Target, a bacterial antirestriction protein: MDRAHSSVNSLLEQAACIVRRSKETAGTLEPTESYKRGQIEELISFADSNGLWIDFNNLSVIYLDKGGENEVFYDGAATVYKLNNFEYAGDNLENFFIRITAHNKFFSNVPYQMIGFAYNSLHEFCAVLIQPHIKAEREATEDEITDYMQALGFEMDYLDEYHNDQYEVFDAVPNNVLYGIDGDLYFIDTQIRLKG

Starting binder, a nanobody (VHH): QVQLQESGGGLVQAGGSLRLSCAASGSISSFDTIGWYRQAPGKEREFVAGIILGTITTYADSVKGRFTISRDNDTVYLQMNSLKPEDTAVYYCAANEEIVGFTESAMAYWGQGTQVTVSS

Structure prediction before any mutation:
Amino acid sequence: MDRAHSSVNSLLEQAACIVRRSKETAGTLEPTESYKRGQIEELISFADSNGLWIDFNNLSVIYLDKGGENEVFYDGAATVYKLNNFEYAGDNLENFFIRITAHNKFFSNVPYQMIGFAYNSLHEFCAVLIQPHIKAEREATEDEITDYMQALGFEMDYLDEYHNDQYEVFDAVPNNVLYGIDGDLYFIDTQIRLKG
Amino acid sequence: QVQLQESGGGLVQAGGSLRLSCAASGSISSFDTIGWYRQAPGKEREFVAGIILGTITTYADSVKGRFTISRDNDTVYLQMNSLKPEDTAVYYCAANEEIVGFTESAMAYWGQGTQVTVSS
Repeated sequence: MDRAHSSVNSLLEQAACIVRRSKETAGTLEPTESYKRGQIEELISFADSNGLWIDFNNLSVIYLDKGGENEVFYDGAATVYKLNNFEYAGDNLENFFIRITAHNKFFSNVPYQMIGFAYNSLHEFCAVLIQPHIKAEREATEDEITDYMQALGFEMDYLDEYHNDQYEVFDAVPNNVLYGIDGDLYFIDTQIRLKG
Repeated sequence: QVQLQESGGGLVQAGGSLRLSCAASGSISSFDTIGWYRQAPGKEREFVAGIILGTITTYADSVKGRFTISRDNDTVYLQMNSLKPEDTAVYYCAANEEIVGFTESAMAYWGQGTQVTVSS
């Protein structure tokens, strides 16, 4: 089977396109306004039209944690589920899709896949992402992280901040980077944005 | 090249059950998105149930609690319980190799359909 002959883009690519077009349609906003609400409204309509609502009552998952942007579940085996409320995307959901795409480019051993949408326990609209559950011995050290980021072609600006020609990476710190039982490093929750 | 084939349709009394199957000419496990759709006479084709990565299921509101989608390595199933006359339709299996959602235009491969008739 030749997957290159698929006639449609992945869910992640489709959602990114919707968000980009929503911003283009809205045009320039007032200083106190945000693209986020309109973009969310279009993603809700997309989820309704495409059967993209994930019903966590139908999944055998265990609640793990809730942070500022993610409510996290685990299936007891290979998969971590993250309900991302877009809190760290600022006023434009394109920032979320840029981050996920860049994560998959640079940290491809722990890729995100977008599988749909859901409301979290606070009734916030979320993207539903999955990542592999990593069997880890410990957190990575700061030196290990720095060496890894430099091998990827990034320069360190400050403790925990890195850049290359196109991107800035934040929160590349020990509690977000696992040292796997296989000896590899897994960046599970870094922030990435385009360089301004 | 890839062909999907439904089976298991037929005539059933209201309140009864029926199990549809969908098989692929290759391996059904190569599809990240698999869905069931139906088209009643004079109506547009509509989404019924879907399964992503073999485990993540979703259902149209009209069939929740009555229908169950599942997959093994060879076959996707739609178990239909508590059937009603309004479930009468041609049922289609459709798939995409990627995670794409369940809009008709997102499905890359379609079966020919199997008739389900529910008599009152």

The site joins the target's N-terminal region, from S6 to Q14, with the stretch from N50 to I54 and the strand residue I115. In the binder's CDR3, N96 hydrogen-bonds to target S6, I99 and V100 engage target V8, L11, Q14 and I115, and F102 and T103 lie around target N50. In CDR2, I56 rests on target I54, while T58 meets target G51 and hydrogen-bonds to the backbone of target W53.

All structures and binding outcomes here are predictions, with no measurements behind them. Residues are numbered sequentially along each chain, not by an antibody scheme, and every swap is in the binder.

Trial 1 makes I99L in CDR3, and predicted affinity decreases relative to the starting design. I99 pairs its backbone with that of target L11 and sets its side chain against target L11 and I115. The leucine variant cannot be placed reliably, so its contacts are unknown. Since the two side chains match in size and are both hydrophobic, the position of the branch probably matters. I99 stays.

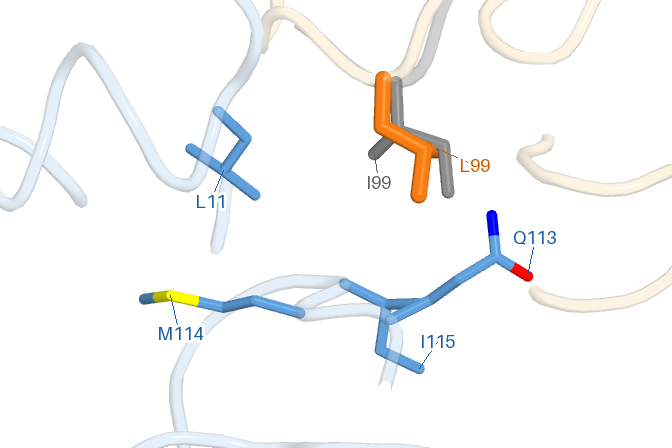
I99L beside target L11, Q113 and I115, with the old side chain in gray, the new one in orange and target residues in blue. The close-ups each come from a single predicted structure, whose polar contacts are dashed; the text counts only contacts that most of the models share.

In trial 2, V100S is expected to hurt. The valine lies against target V8, and its backbone hydrogen-bonds to target Q14. With serine, no dependable binding arrangement emerges. A small polar group is plausibly a poor substitute for valine beside a hydrophobic partner, and the swap is dropped.

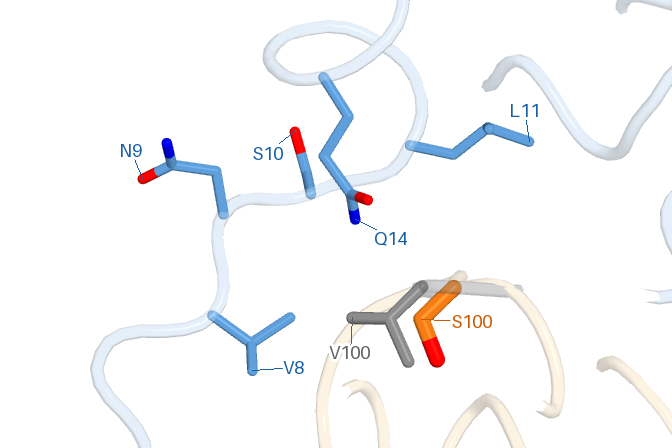
V100S with target V8, S10, L11 and Q14.

Trial 3 tests E97R, which is predicted to be tolerated, with no clear gain. This CDR3 glutamate only grazes target M1 and D2, and arginine finds no lasting partner. The hydrogen bond from the binder's V100 backbone to target Q14 also disappears. Indifference to a charge reversal suggests that position 97 contributes little. The starting design remains the best design so far.

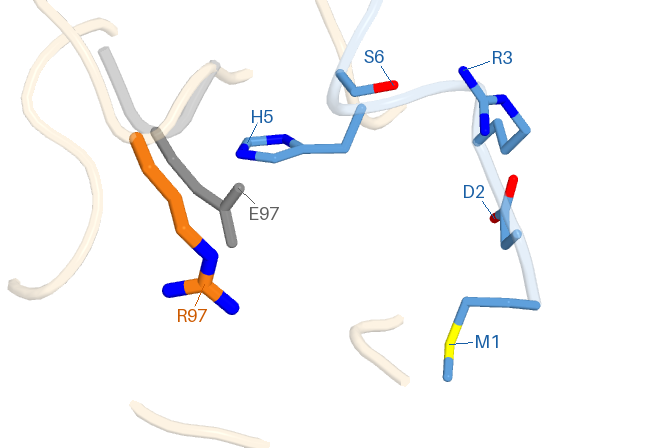
E97R near target M1, D2 and R3.

G101S, in trial 4, is computed to be strongly unfavorable. G101 sits in the middle of CDR3 and only brushes target L52, and the variant has no trustworthy placement. So faint a contact does not explain the loss. Glycine may permit a backbone turn or a close approach that a side chain obstructs, and it is retained.

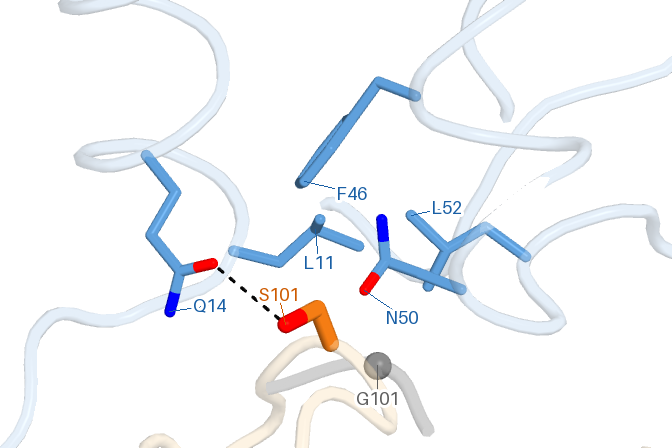
G101S among target L11, Q14, F46, N50 and L52.

Trial 5 introduces T103Q, and predicted affinity is essentially unchanged. Threonine hydrogen-bonds to target N50 through both backbone and side chain. Glutamine keeps the backbone bond and leans against N50 instead of bonding through its side chain, while binder V100 loses its backbone bond to target Q14. Packing may be able to stand in for the polar contact, but the swap is not adopted.

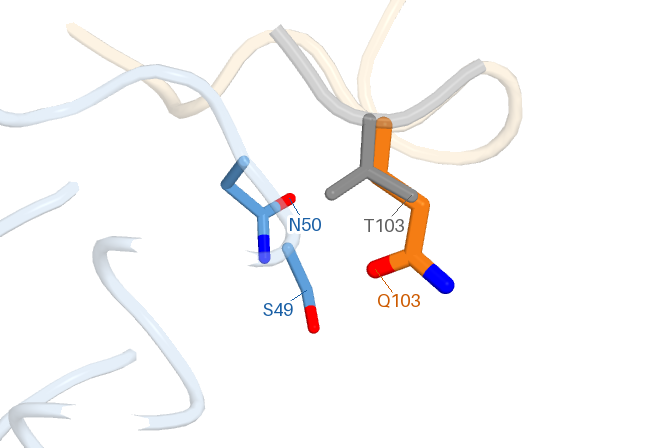
T103Q next to target S49 and N50.

In trial 6, E98I is expected to help. The CDR3 glutamate makes only glancing contact with target R3 and S10, whereas isoleucine settles against S10 in the target's N-terminal loop. The acid apparently gains little from the nearby arginine, and a branched nonpolar side chain may cover this surface more easily because it has no charge to strip of water. The E98I variant becomes the best design so far.

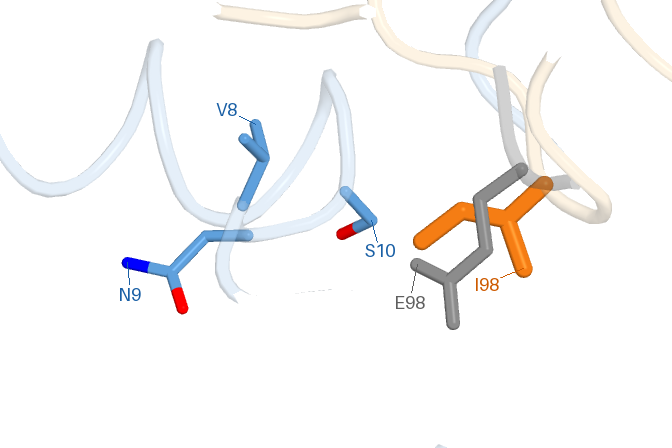
E98I alongside target V8, N9 and S10.

Trial 7 adds F102P, which is predicted to be severely damaging. In the best design so far, F102 forms a backbone-to-backbone hydrogen bond with target N50 and lies over target G51. The proline variant has no well-defined bound position. Proline lacks both a backbone NH and an aromatic ring, and it restricts the loop's shape, any of which could contribute. F102 is kept.

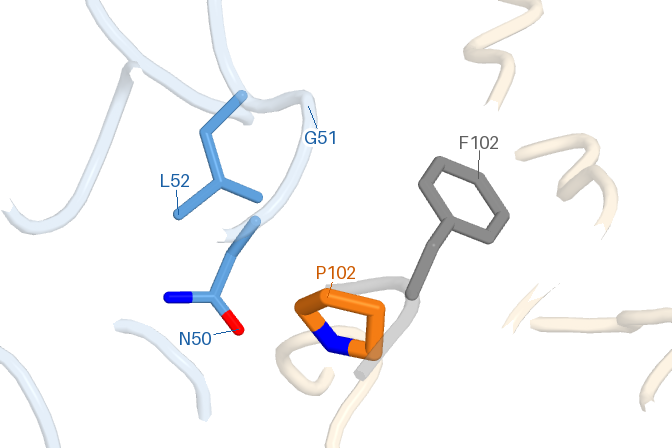
F102P with target N50, G51 and L52.

With T103I in trial 8, predicted affinity increases. Threonine both hydrogen-bonds to target N50 and packs against it. Isoleucine keeps only the packing, and the backbone bond from binder V100 to target Q14 is lost as well, so the contacts alone do not account for the gain. Taken with the neutral glutamine swap, the result suggests that the hydroxyl is dispensable and that a branched hydrophobic group fits better. T103I is carried forward with E98I.

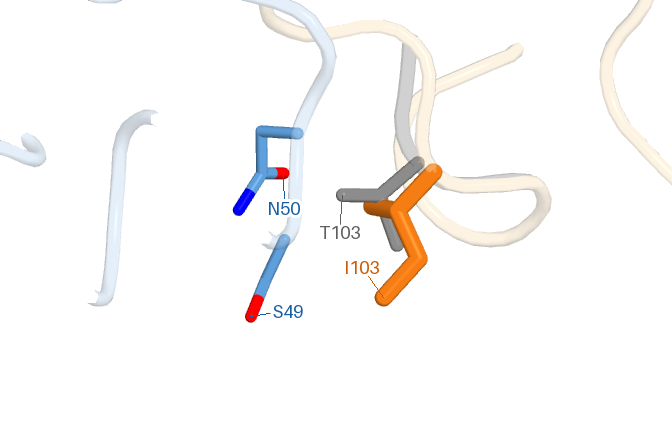
T103I beside target S49 and N50.

Trial 9 makes A106N, farther along CDR3, and it is computed to be favorable. Alanine scarcely reaches target V8, while asparagine forms a hydrogen bond with Q14, on a target helix. Amide side chains can both donate and accept hydrogen bonds, which makes them natural partners and probably explains the gain. The best design so far is now E98I+T103I+A106N.

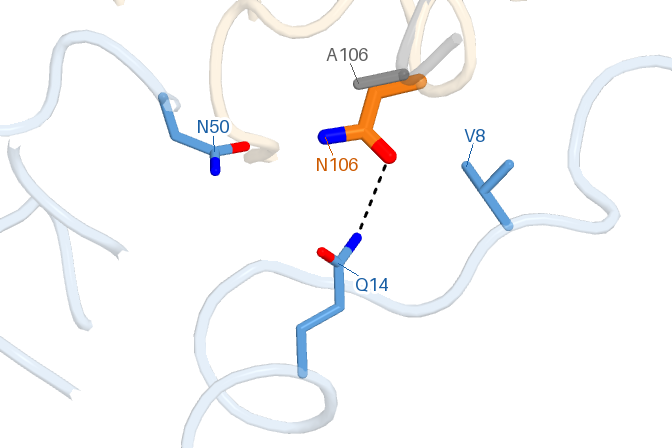
A106N with target V8, Q14 and N50.

In trial 10, F102L is expected to hurt badly. Like phenylalanine, leucine bonds through its backbone to target N50 and rests on target G51, so no missing contact explains the result. One possibility is that a flat aromatic ring covers the exposed backbone at a glycine much better than a branched aliphatic group does. The swap is rejected.

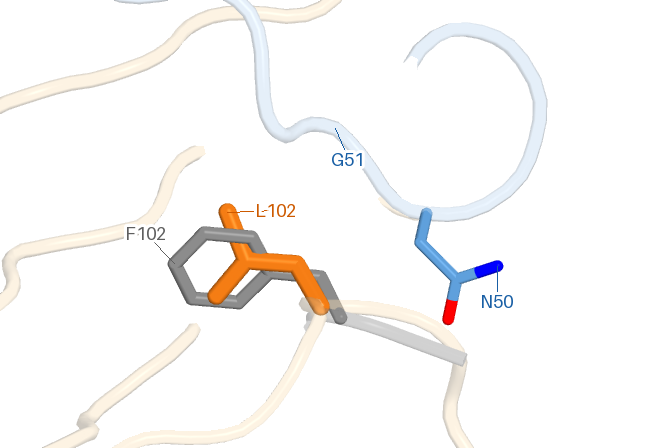
F102L next to target N50 and G51.

Trial 11 tests N106S, and predicted affinity decreases sharply. The hydrogen bond to target Q14 is gone, leaving serine in marginal contact with target V8, Q14 and N50. Serine is polar but, like the original alanine, appears too short to bridge the gap. N106 stays.

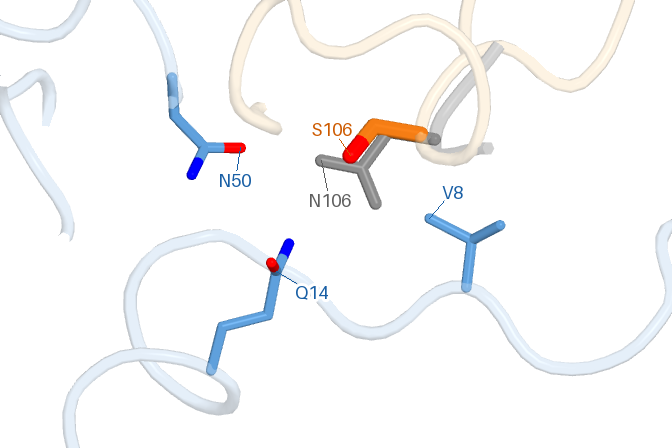
N106S among target V8, Q14 and N50.

S105G, in trial 12, is computed to be neutral. Serine and glycine alike make only faint contact with target V8, so this CDR3 side chain seems to add little to the interface. The best design so far keeps S105.

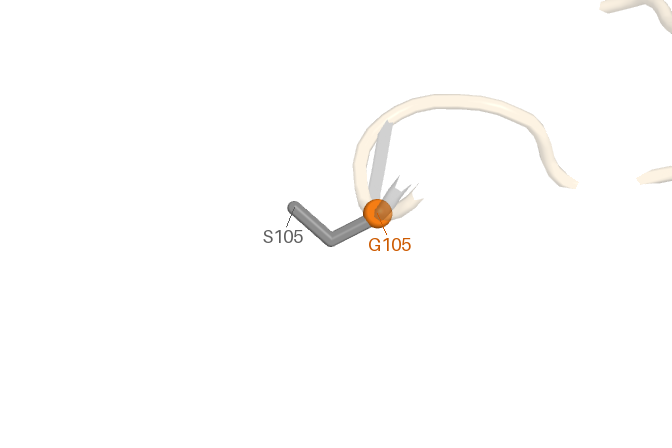
S105G in the binder, with no target residue near enough to be drawn.

Trial 13 introduces V100N, which is predicted to be highly damaging. In the best design so far, V100 lightly touches target V8, N9, S10, L11 and L52. Asparagine sits more firmly against V8 and S10 and restores the backbone bond to target Q14, but binder F102 loses both its backbone bond to target N50 and its packing on target G51. The local gains may come at the cost of displacing the neighboring part of the loop. As with serine earlier, a polar residue seems ill suited here, and valine is retained.

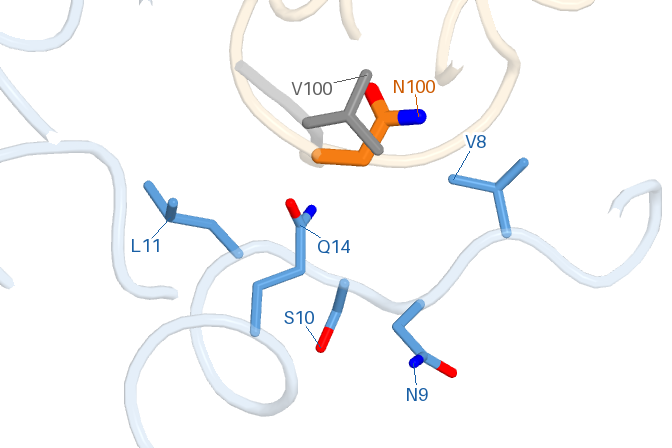
V100N beside target V8, S10, L11 and Q14.

Trial 14 makes T57S in CDR2, leaving predicted affinity about where it was. Although position 57 lies between the binder's contacting residues I56 and T58, neither threonine nor serine engages the target consistently. Removing a methyl group therefore seems to matter little, and the swap is not carried forward.

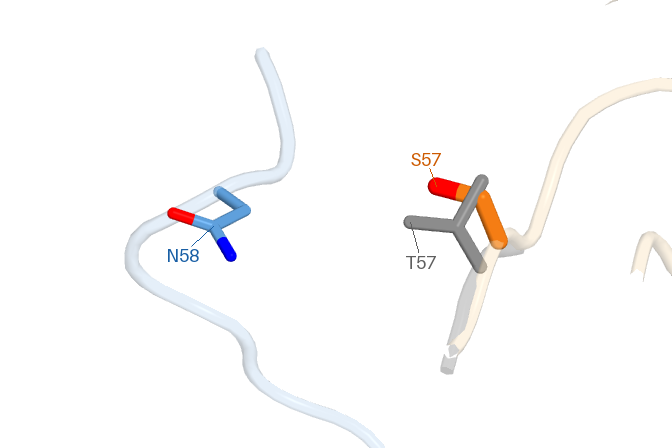
T57S with target N58.

In trial 15, Y109F is predicted to be tolerated, without improvement. The tyrosine, at the end of CDR3, has no stable target contact, and phenylalanine just brushes target H5. Binder F102 loses its packing on target G51 with no evident penalty, a reason not to attribute the value of F102 to that contact alone. Y109 stays.

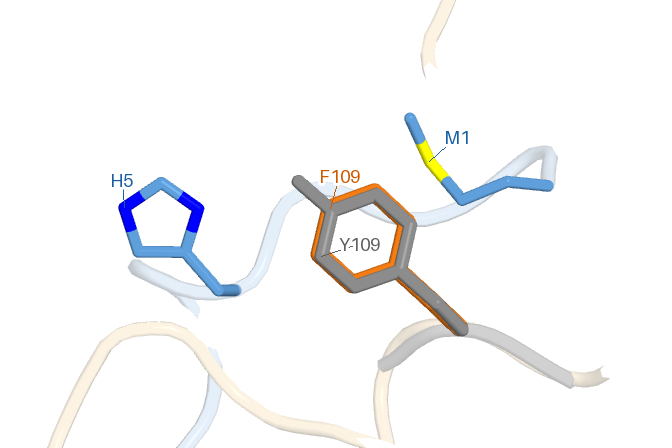
Y109F near target M1 and H5.

F102S, in trial 16, is computed to be very unfavorable. Phenylalanine supplies the backbone bond to target N50 and covers target G51, whereas the serine variant cannot be positioned with confidence. Serine and leucine both keep the backbone NH that proline lacks, so the feature common to all three losses is the missing ring. It may support the loop's shape as well as touching the target. F102 remains.

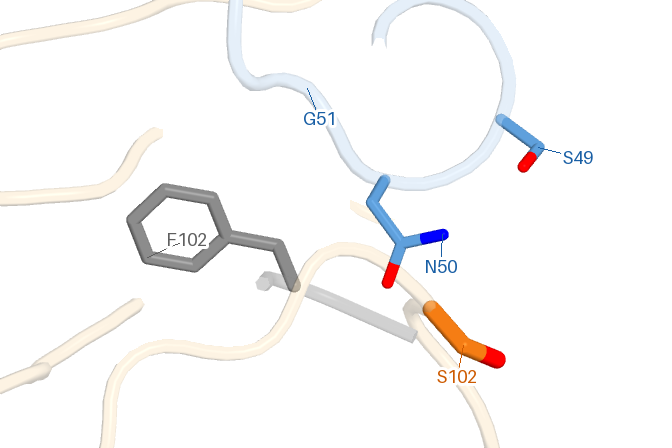
F102S laid onto the earlier design's pose, with target S49, N50 and G51.

Trial 17 tests Y109T, which is expected neither to help nor to hurt. Neither residue holds a persistent contact with the target. Together with Y109F, this suggests that position 109 needs neither tyrosine's hydroxyl nor its ring. The best design so far is unchanged.

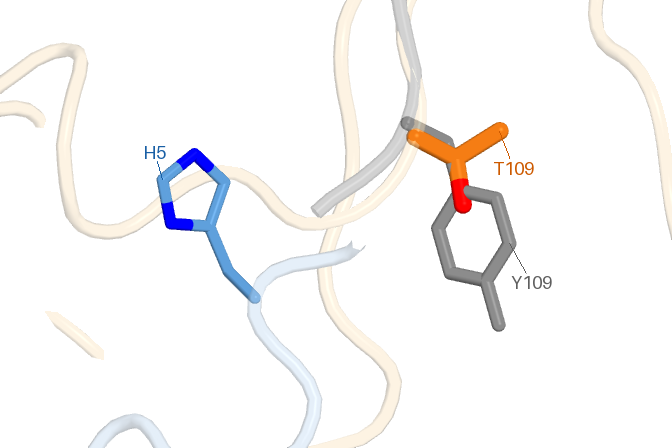
Y109T with target H5.

The best design overall is E98I+T103I+A106N. It is predicted to be far more favorable than the starting design, and its interface is modelled with confidence.

Final binder: QVQLQESGGGLVQAGGSLRLSCAASGSISSFDTIGWYRQAPGKEREFVAGIILGTITTYADSVKGRFTISRDNDTVYLQMNSLKPEDTAVYYCAANEIIVGFIESNMAYWGQGTQVTVSS

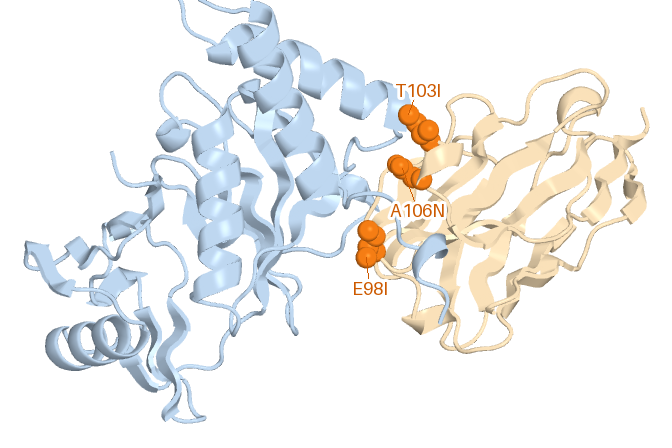
The whole final complex, with the target in pale blue, the binder in pale orange and the side chains changed by E98I+T103I+A106N as orange spheres.

For this target, the predictions favor a CDR3 that spans the N-terminal region and the N50–G51 patch with mostly hydrophobic side chains and backbone hydrogen bonds. On one side, they favor isoleucine at binder position 98, against target S10, and at 99, where it pairs with the backbone of target L11 and lies against target L11, Q113 and I115. On the other, they favor phenylalanine at 102, bonded through its backbone to target N50 and covering target G51, and isoleucine at 103, against target N50. Position 106 does best with asparagine, a polar side chain long enough to reach target Q14. In CDR2, I56 meets target I54 and I115 and T58 meets target G51, though alternatives at those positions are untested.

The predictions argue against leucine at binder position 99, polar replacements for V100, serine in place of G101, loss of the ring at 102 and shorter side chains at 106. The swaps tried at 57, 97, 105 and 109 make little computed difference. Light contact alone does not mark a position as free to change, however: V100 and G101 touch the target only faintly, yet the predictions strongly favor keeping both.